# Designing a minibinder for an Acaryochloris DUF4259 protein

The target is a DUF4259 domain-containing protein from the cyanobacterium Acaryochloris, and the sequence used here may represent just one domain of it.

Target sequence: MGAWGYGNFENDDAMDWVADLEGYSDDGMIIDTLNTIIDQADDYPEAPECSGAVVAAEAVAALLGEPHEDCPDEIDAWVEERTSPSATLVAKARQAVEVIMSNSELKDLWQESEDFEAWQSSLEDLLTRLPY

The starting minibinder has 70 residues: RRLSEEERAELYRRLMDALLRGDYATFYAVLYRYGDDRTARLVDRMRARGPIPEGQARWLVRRFLRRLAA

The target site is mostly loops. One stretch holds the aromatic W4, Y6 and F9 beside the acidic E10 and D12, with M15 nearby. Another surrounds P72 with the acids E69, D70, D73 and E74. The binder faces this site with helices 3 and 4.

All structures and binding effects described here come from computation, and none is an experimental measurement. Each round mutates the parent sequence, meaning the best design so far, and every mutation is in the binder.

## Around target W4 and the neighboring acids

Round 1. What happens when R49T in helix 3 is paired with R67K in helix 4?

Result: Predicted affinity decreases. In the parent sequence, R49 forms a salt bridge with target D12 and rests against G2 and W4, while R67 pairs with target E69 and D70. Threonine is short and neutral, and lysine offers fewer hydrogen bonds than arginine. Either could matter, but the variant cannot be placed reliably on the target.

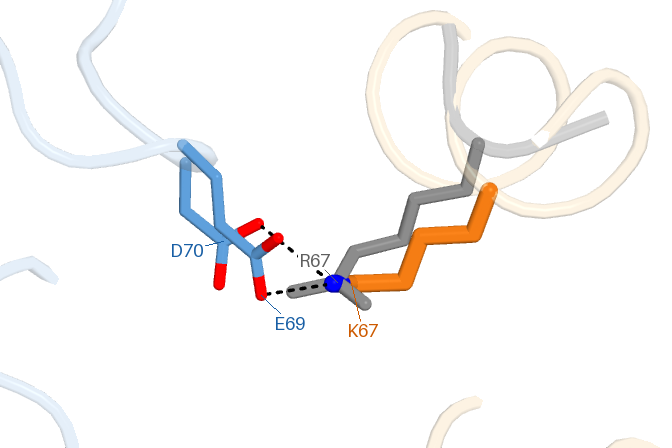
R67K is shown near target E69 and D70, with the old side chain gray, the new one orange and target residues blue. These views use one predicted model apiece and draw its polar contacts as dashes; the text goes by what most predictions agree on, which may be fewer bonds.

Round 2. How does the binder respond to R45K with W59Y?

Result: The pair is computed to be strongly unfavorable, leaving the binding geometry uncertain. Binder R45 normally lies against target W4 and hydrogen-bonds to its backbone. Binder W59 touches target W4, F9, E10, M15 and P72 and bonds to the D70 backbone, a span that the smaller tyrosine may not cover.

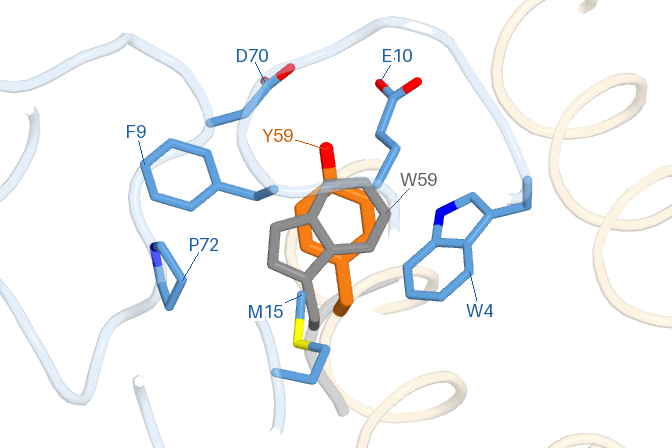
W59Y is overlaid on the parent pose among target W4, F9, E10, M15, D70 and P72.

Round 3. What does M46L do on its own?

Result: Predicted affinity decreases sharply. The original methionine packs against target W4. Leucine is also hydrophobic, but its branched shape may fit poorly among the present neighbors; with no dependable model of the complex, that remains a guess.

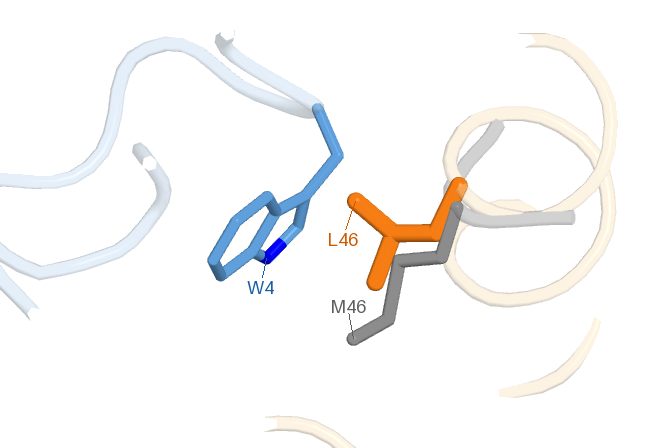
M46L is overlaid on the parent pose beside target W4.

Round 4. What follows from placing an acid in helix 3 with L42E?

Result: Predicted affinity is essentially unchanged, and the parent sequence stays. Binder L42 only grazes target W4 and E10. Glutamate packs against W4 but brings its negative charge close to E10, effects that may cancel. Binder R63 and R66 also switch salt-bridge partners.

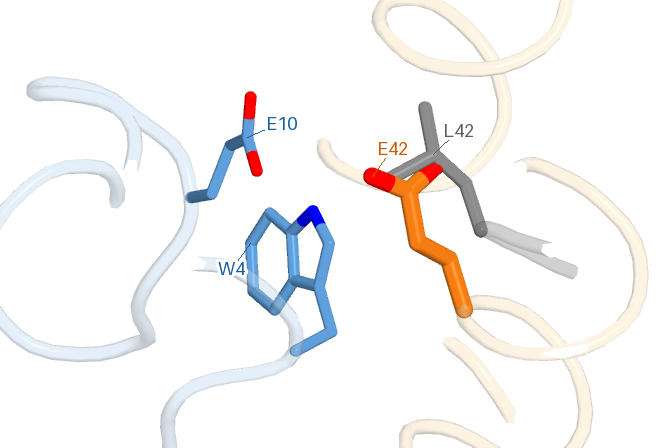
L42E appears with target W4 and E10.

## Helix 4 and the edge of helix 3

Round 5. How do R58W and R62E affect binding?

Result: A large decrease in predicted affinity follows, with no clear bound arrangement. Binder R58 and R62 pair with target E74 and D73, respectively. Removing both positive charges and adding a negative one probably suits this acidic patch poorly.

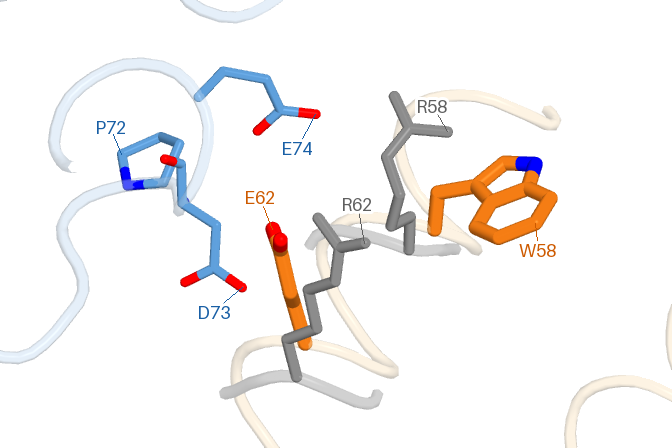
R58W and R62E are overlaid on the parent pose near target P72, D73 and E74.

Round 6. What if L42F accompanies R58M?

Result: This combination is computed to be highly unfavorable, and its position on the target is unresolved. Methionine cannot keep the salt bridge from binder R58 to target E74, while phenylalanine might crowd target W4 and E10. The two effects cannot be separated here.

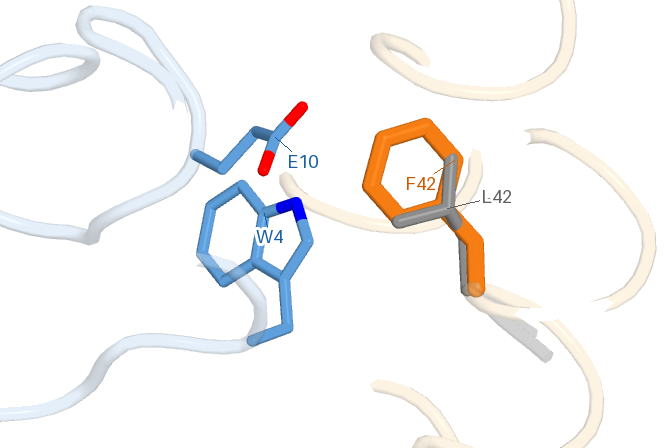
L42F is drawn beside target W4 and E10.

Round 7. What comes of introducing two tyrosines, W59Y and R66Y?

Result: Predicted affinity decreases steeply, and no trustworthy pose emerges. Besides altering the broad contact made by binder W59, the pair removes an arginine that bridges to target D73 and hydrogen-bonds to the E69 and C71 backbones. Both losses may contribute.

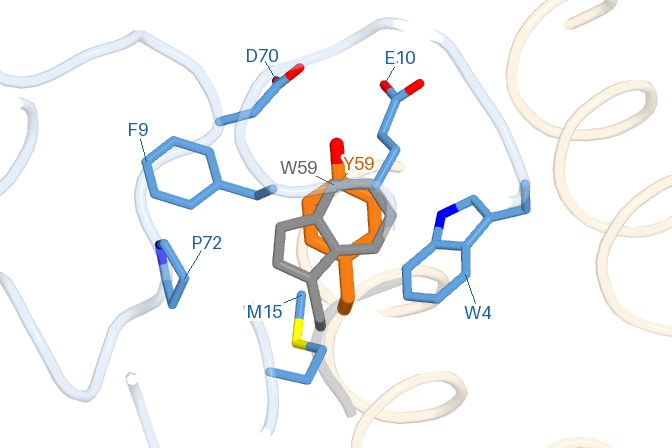
W59Y is superimposed on the parent pose with target W4, F9, E10, M15, D70 and P72.

Round 8. What is the effect of adding a positive charge with Q56K?

Result: The mutation is computed to be unfavorable. Binder Q56 lies against target W4 and hydrogen-bonds to D12. The lysine variant has no reliable placement, but the outcome suggests that the shape and bonding of the amide matter more here than extra charge.

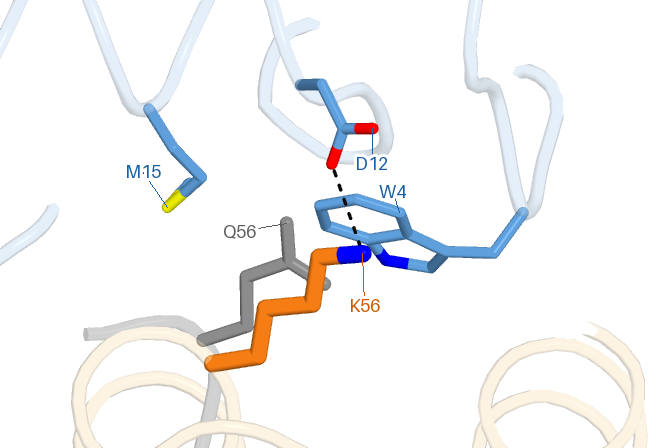
Q56K is shown with target W4, D12 and M15.

Round 9. Does exchanging one basic residue for another, R62K, make a difference?

Result: Predicted affinity increases, and R62K enters the parent sequence. Lysine keeps both the packing and the salt bridge with target D73. Elsewhere, binder L42 settles against target W4 and E10, while binder R45 loses its backbone hydrogen bond. The benefit may come from this adjustment of the interface, since the local contacts look alike.

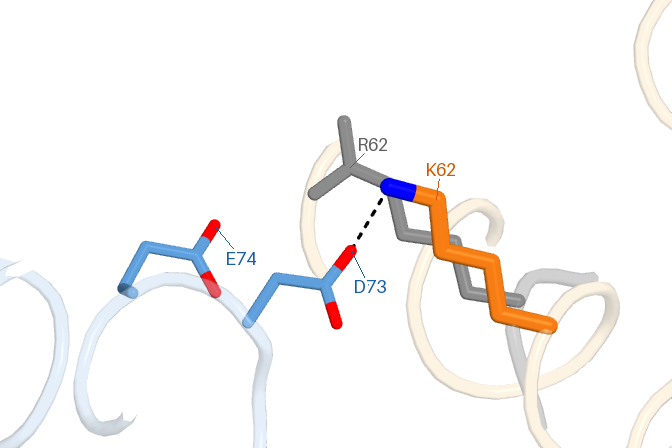
R62K appears beside target D73 and E74.

## The helix 3 face and the binder's body

Round 10. How does the design fare with L42A and R49M?

Result: Predicted affinity decreases. Alanine still touches target W4 but no longer reaches E10. Methionine packs against target G2 and W4 but gives up the salt bridge to D12. These losses plausibly outweigh the added packing, although several other contacts also rearrange.

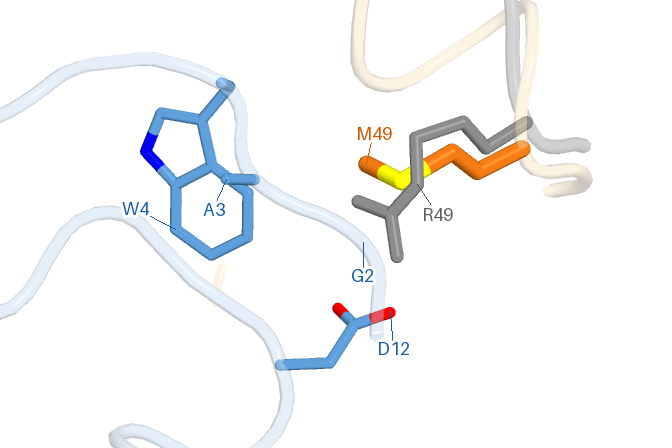
R49M is drawn with target G2, A3, W4 and D12.

Round 11. What happens when R45M and M46L arrive together?

Result: The pair is computed to be favorable, and both mutations are carried forward. Like their predecessors, both residues pack against target W4, and binder R49 loses its contact with target G2, so the contacts offer no clear explanation. M46L alone fares very poorly in round 3, suggesting that its effect depends on context, perhaps the adjacent M45 or the inherited K62.

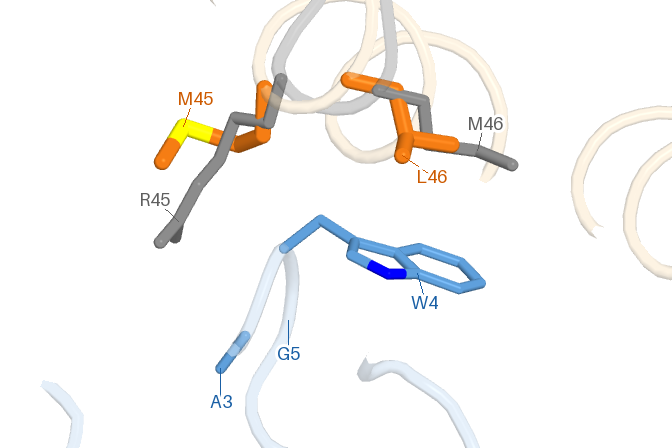
R45M and M46L are shown near target A3, W4 and G5.

Round 12. What does a further mutation at position 45, M45L, bring?

Result: Predicted affinity decreases greatly. Leucine still contacts target W4, and binder R66 gains a hydrogen bond to the target C71 backbone, neither of which accounts for the drop. Flexible, unbranched methionine may follow the tryptophan surface more closely.

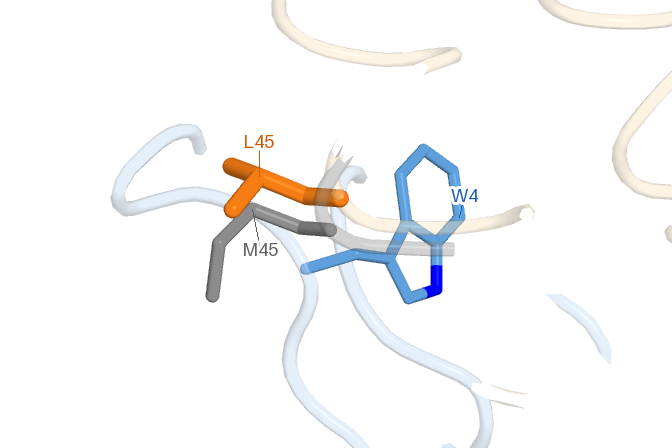
M45L appears next to target W4.

Round 13. What is the effect of L20A in helix 1 together with F64A in helix 4?

Result: Predicted affinity increases, so both alanines join the parent sequence. Neither position makes a lasting target contact before or after. Binder R66 moves its salt bridge from target D73 to D70 and gains packing against E69. Trimming the bulky side chains may let the helices sit differently, but neither mutation can be credited alone.

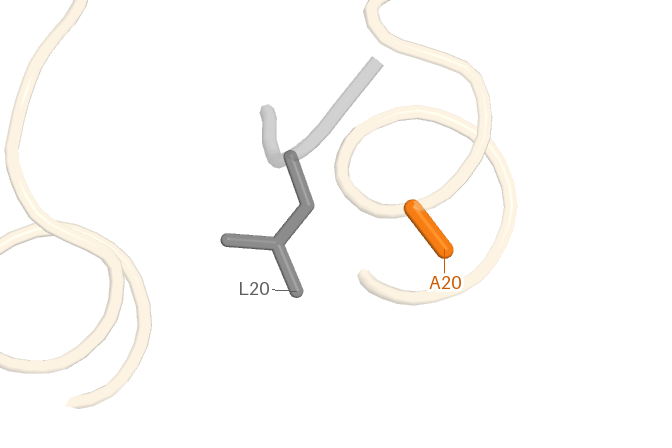
L20A is shown with the earlier binder laid onto the new pose and no target residue close enough to draw.

## Facing target E10 and the stretch from E69 to E74

Round 14. How does the hydrophobic replacement R63L behave?

Result: It is computed to be very unfavorable, and the complex becomes poorly defined. In the current parent sequence, R63 forms salt bridges with target E10 and D70, linking the two stretches of the site. Leucine probably leaves those acids short of a charged partner.

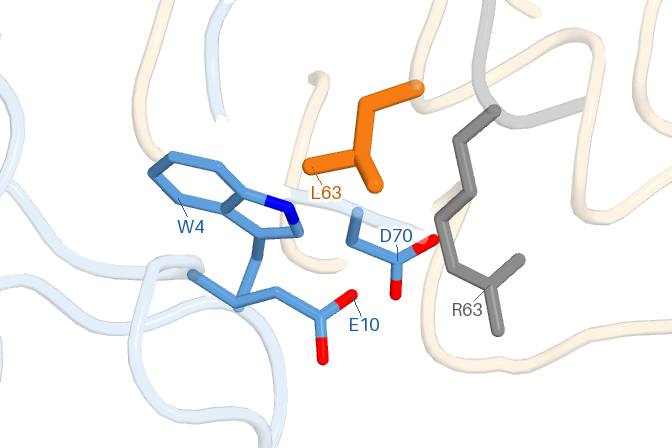
R63L is drawn with target W4, E10 and D70.

Round 15. What follows from R38F combined with R67T?

Result: Predicted affinity decreases substantially. Binder R38 hydrogen-bonds to target Y6, packs against it and pairs with E10, whereas phenylalanine only packs against W4 and E10. Threonine loses the salt bridges to target E69 and D70. Binder K62 and R66 find new polar contacts, which apparently do not compensate.

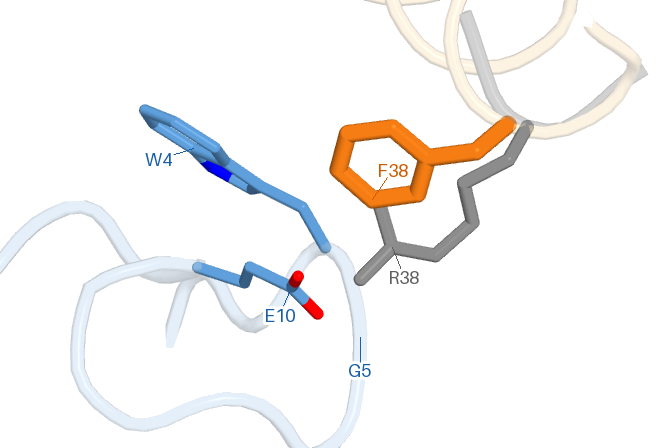
R38F is shown near target W4, G5 and E10, with the earlier binder laid onto the new pose.

Round 16. What do R63K and R66K do together?

Result: They are computed to be strongly unfavorable, with no dependable bound structure. The parent's R63 reaches target E10 and D70, and its R66 engages target E69 and D70. Since charge is preserved, the reach or forked hydrogen-bonding group of arginine probably matters at one or both positions.

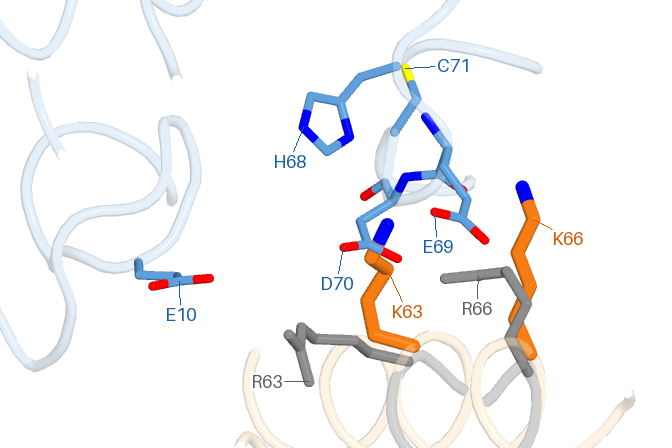
R63K and R66K are overlaid on the parent pose near target E10, H68, E69, D70 and C71.

Round 17. How does R58W fare by itself?

Result: Predicted affinity decreases sharply, and the binder's placement is uncertain. Tryptophan cannot replace the salt bridge to target E74. Losing that pairing is a plausible cause, consistent with rounds 5 and 6, which also remove this arginine.

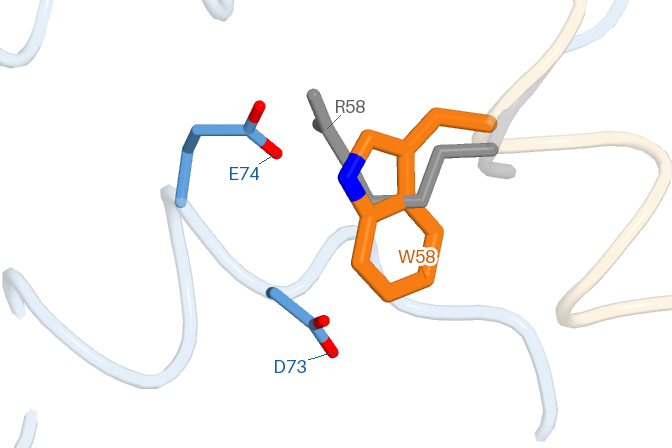
R58W is overlaid on the parent pose beside target D73 and E74.

Round 18. What happens when W59Y is paired with R1Q at the binder's N terminus?

Result: The decrease in predicted affinity is large, and no well-defined pose remains. Binder R1 has no stable target contact, whereas W59 touches both stretches of the site. W59Y is never tested alone, but its presence in three very unfavorable pairs makes it the likelier cause.

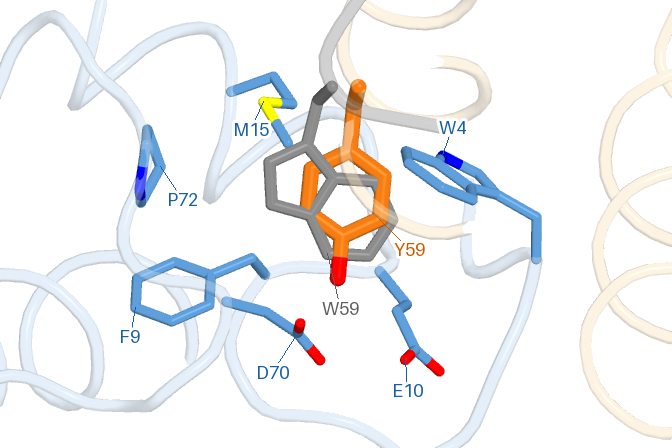
W59Y is laid onto the parent pose amid target W4, F9, E10, M15, D70 and P72.

Round 19. What does R66K do alone?

Result: It is computed to be unfavorable. Lysine retains the hydrogen bond to the target E69 backbone but loses the packing against E69 and the salt bridge to D70, which probably explains the decline. The larger drop in round 16 suggests that R63K adds a cost there.

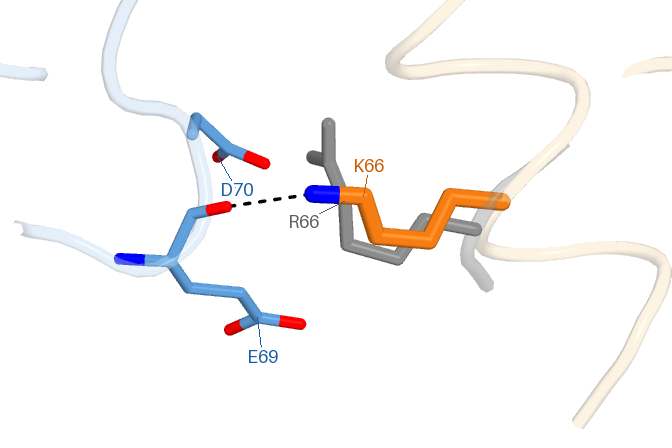
R66K appears with target E69 and D70.

## What the target wants from a binder

The best design is the one from round 13, carrying L20A, R45M, M46L, R62K and F64A. Its predicted affinity is far higher than that of the starting design, and its interface is modelled with confidence.

Final sequence: RRLSEEERAELYRRLMDALARGDYATFYAVLYRYGDDRTARLVDMLRARGPIPEGQARWLVKRALRRLAA

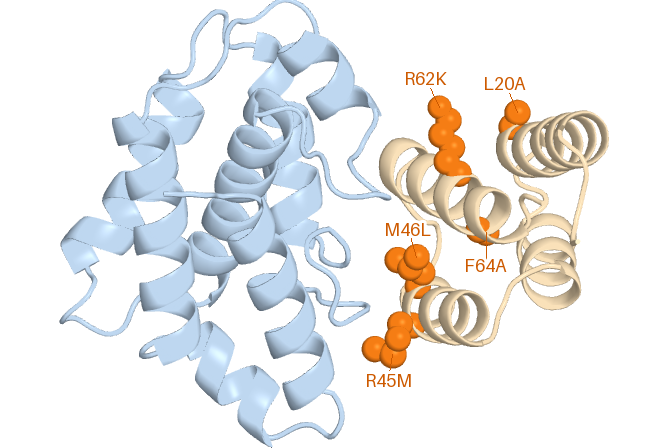
The final complex shows the target in pale blue and the binder in pale orange, with side chains that differ from the start as orange spheres.

The predictions favor a hydrophobic cradle for target W4, formed by binder L42, M45 and L46, with binder W59 spanning the two stretches of the site. Beside it, they favor glutamine at position 56, which touches target W4 and M15 and hydrogen-bonds to D12.

Around this center, they favor positive side chains matched to particular target acids: R38 to E10, R49 to D12, R58 to E74, K62 to D73, R63 to E10 and D70, R66 to D70, and R67 to E69 and D70. Single mutations support the choices at 58, 62, 63 and 66, while the others rest on paired mutations. Charge alone is not enough, since lysine is preferred at 62 and arginine at 66. Outside the contact surface, alanines at binder positions 20 and 64 are favored as a pair.

The predictions argue against trading the salt-bridging residues for neutral or acidic ones, against lysine at 56 or leucine at 45, and probably against tyrosine at 59. Leucine at 46 is favored only in the company of M45 and K62 among the variants tried, so each side chain is best judged together with the rest of its design.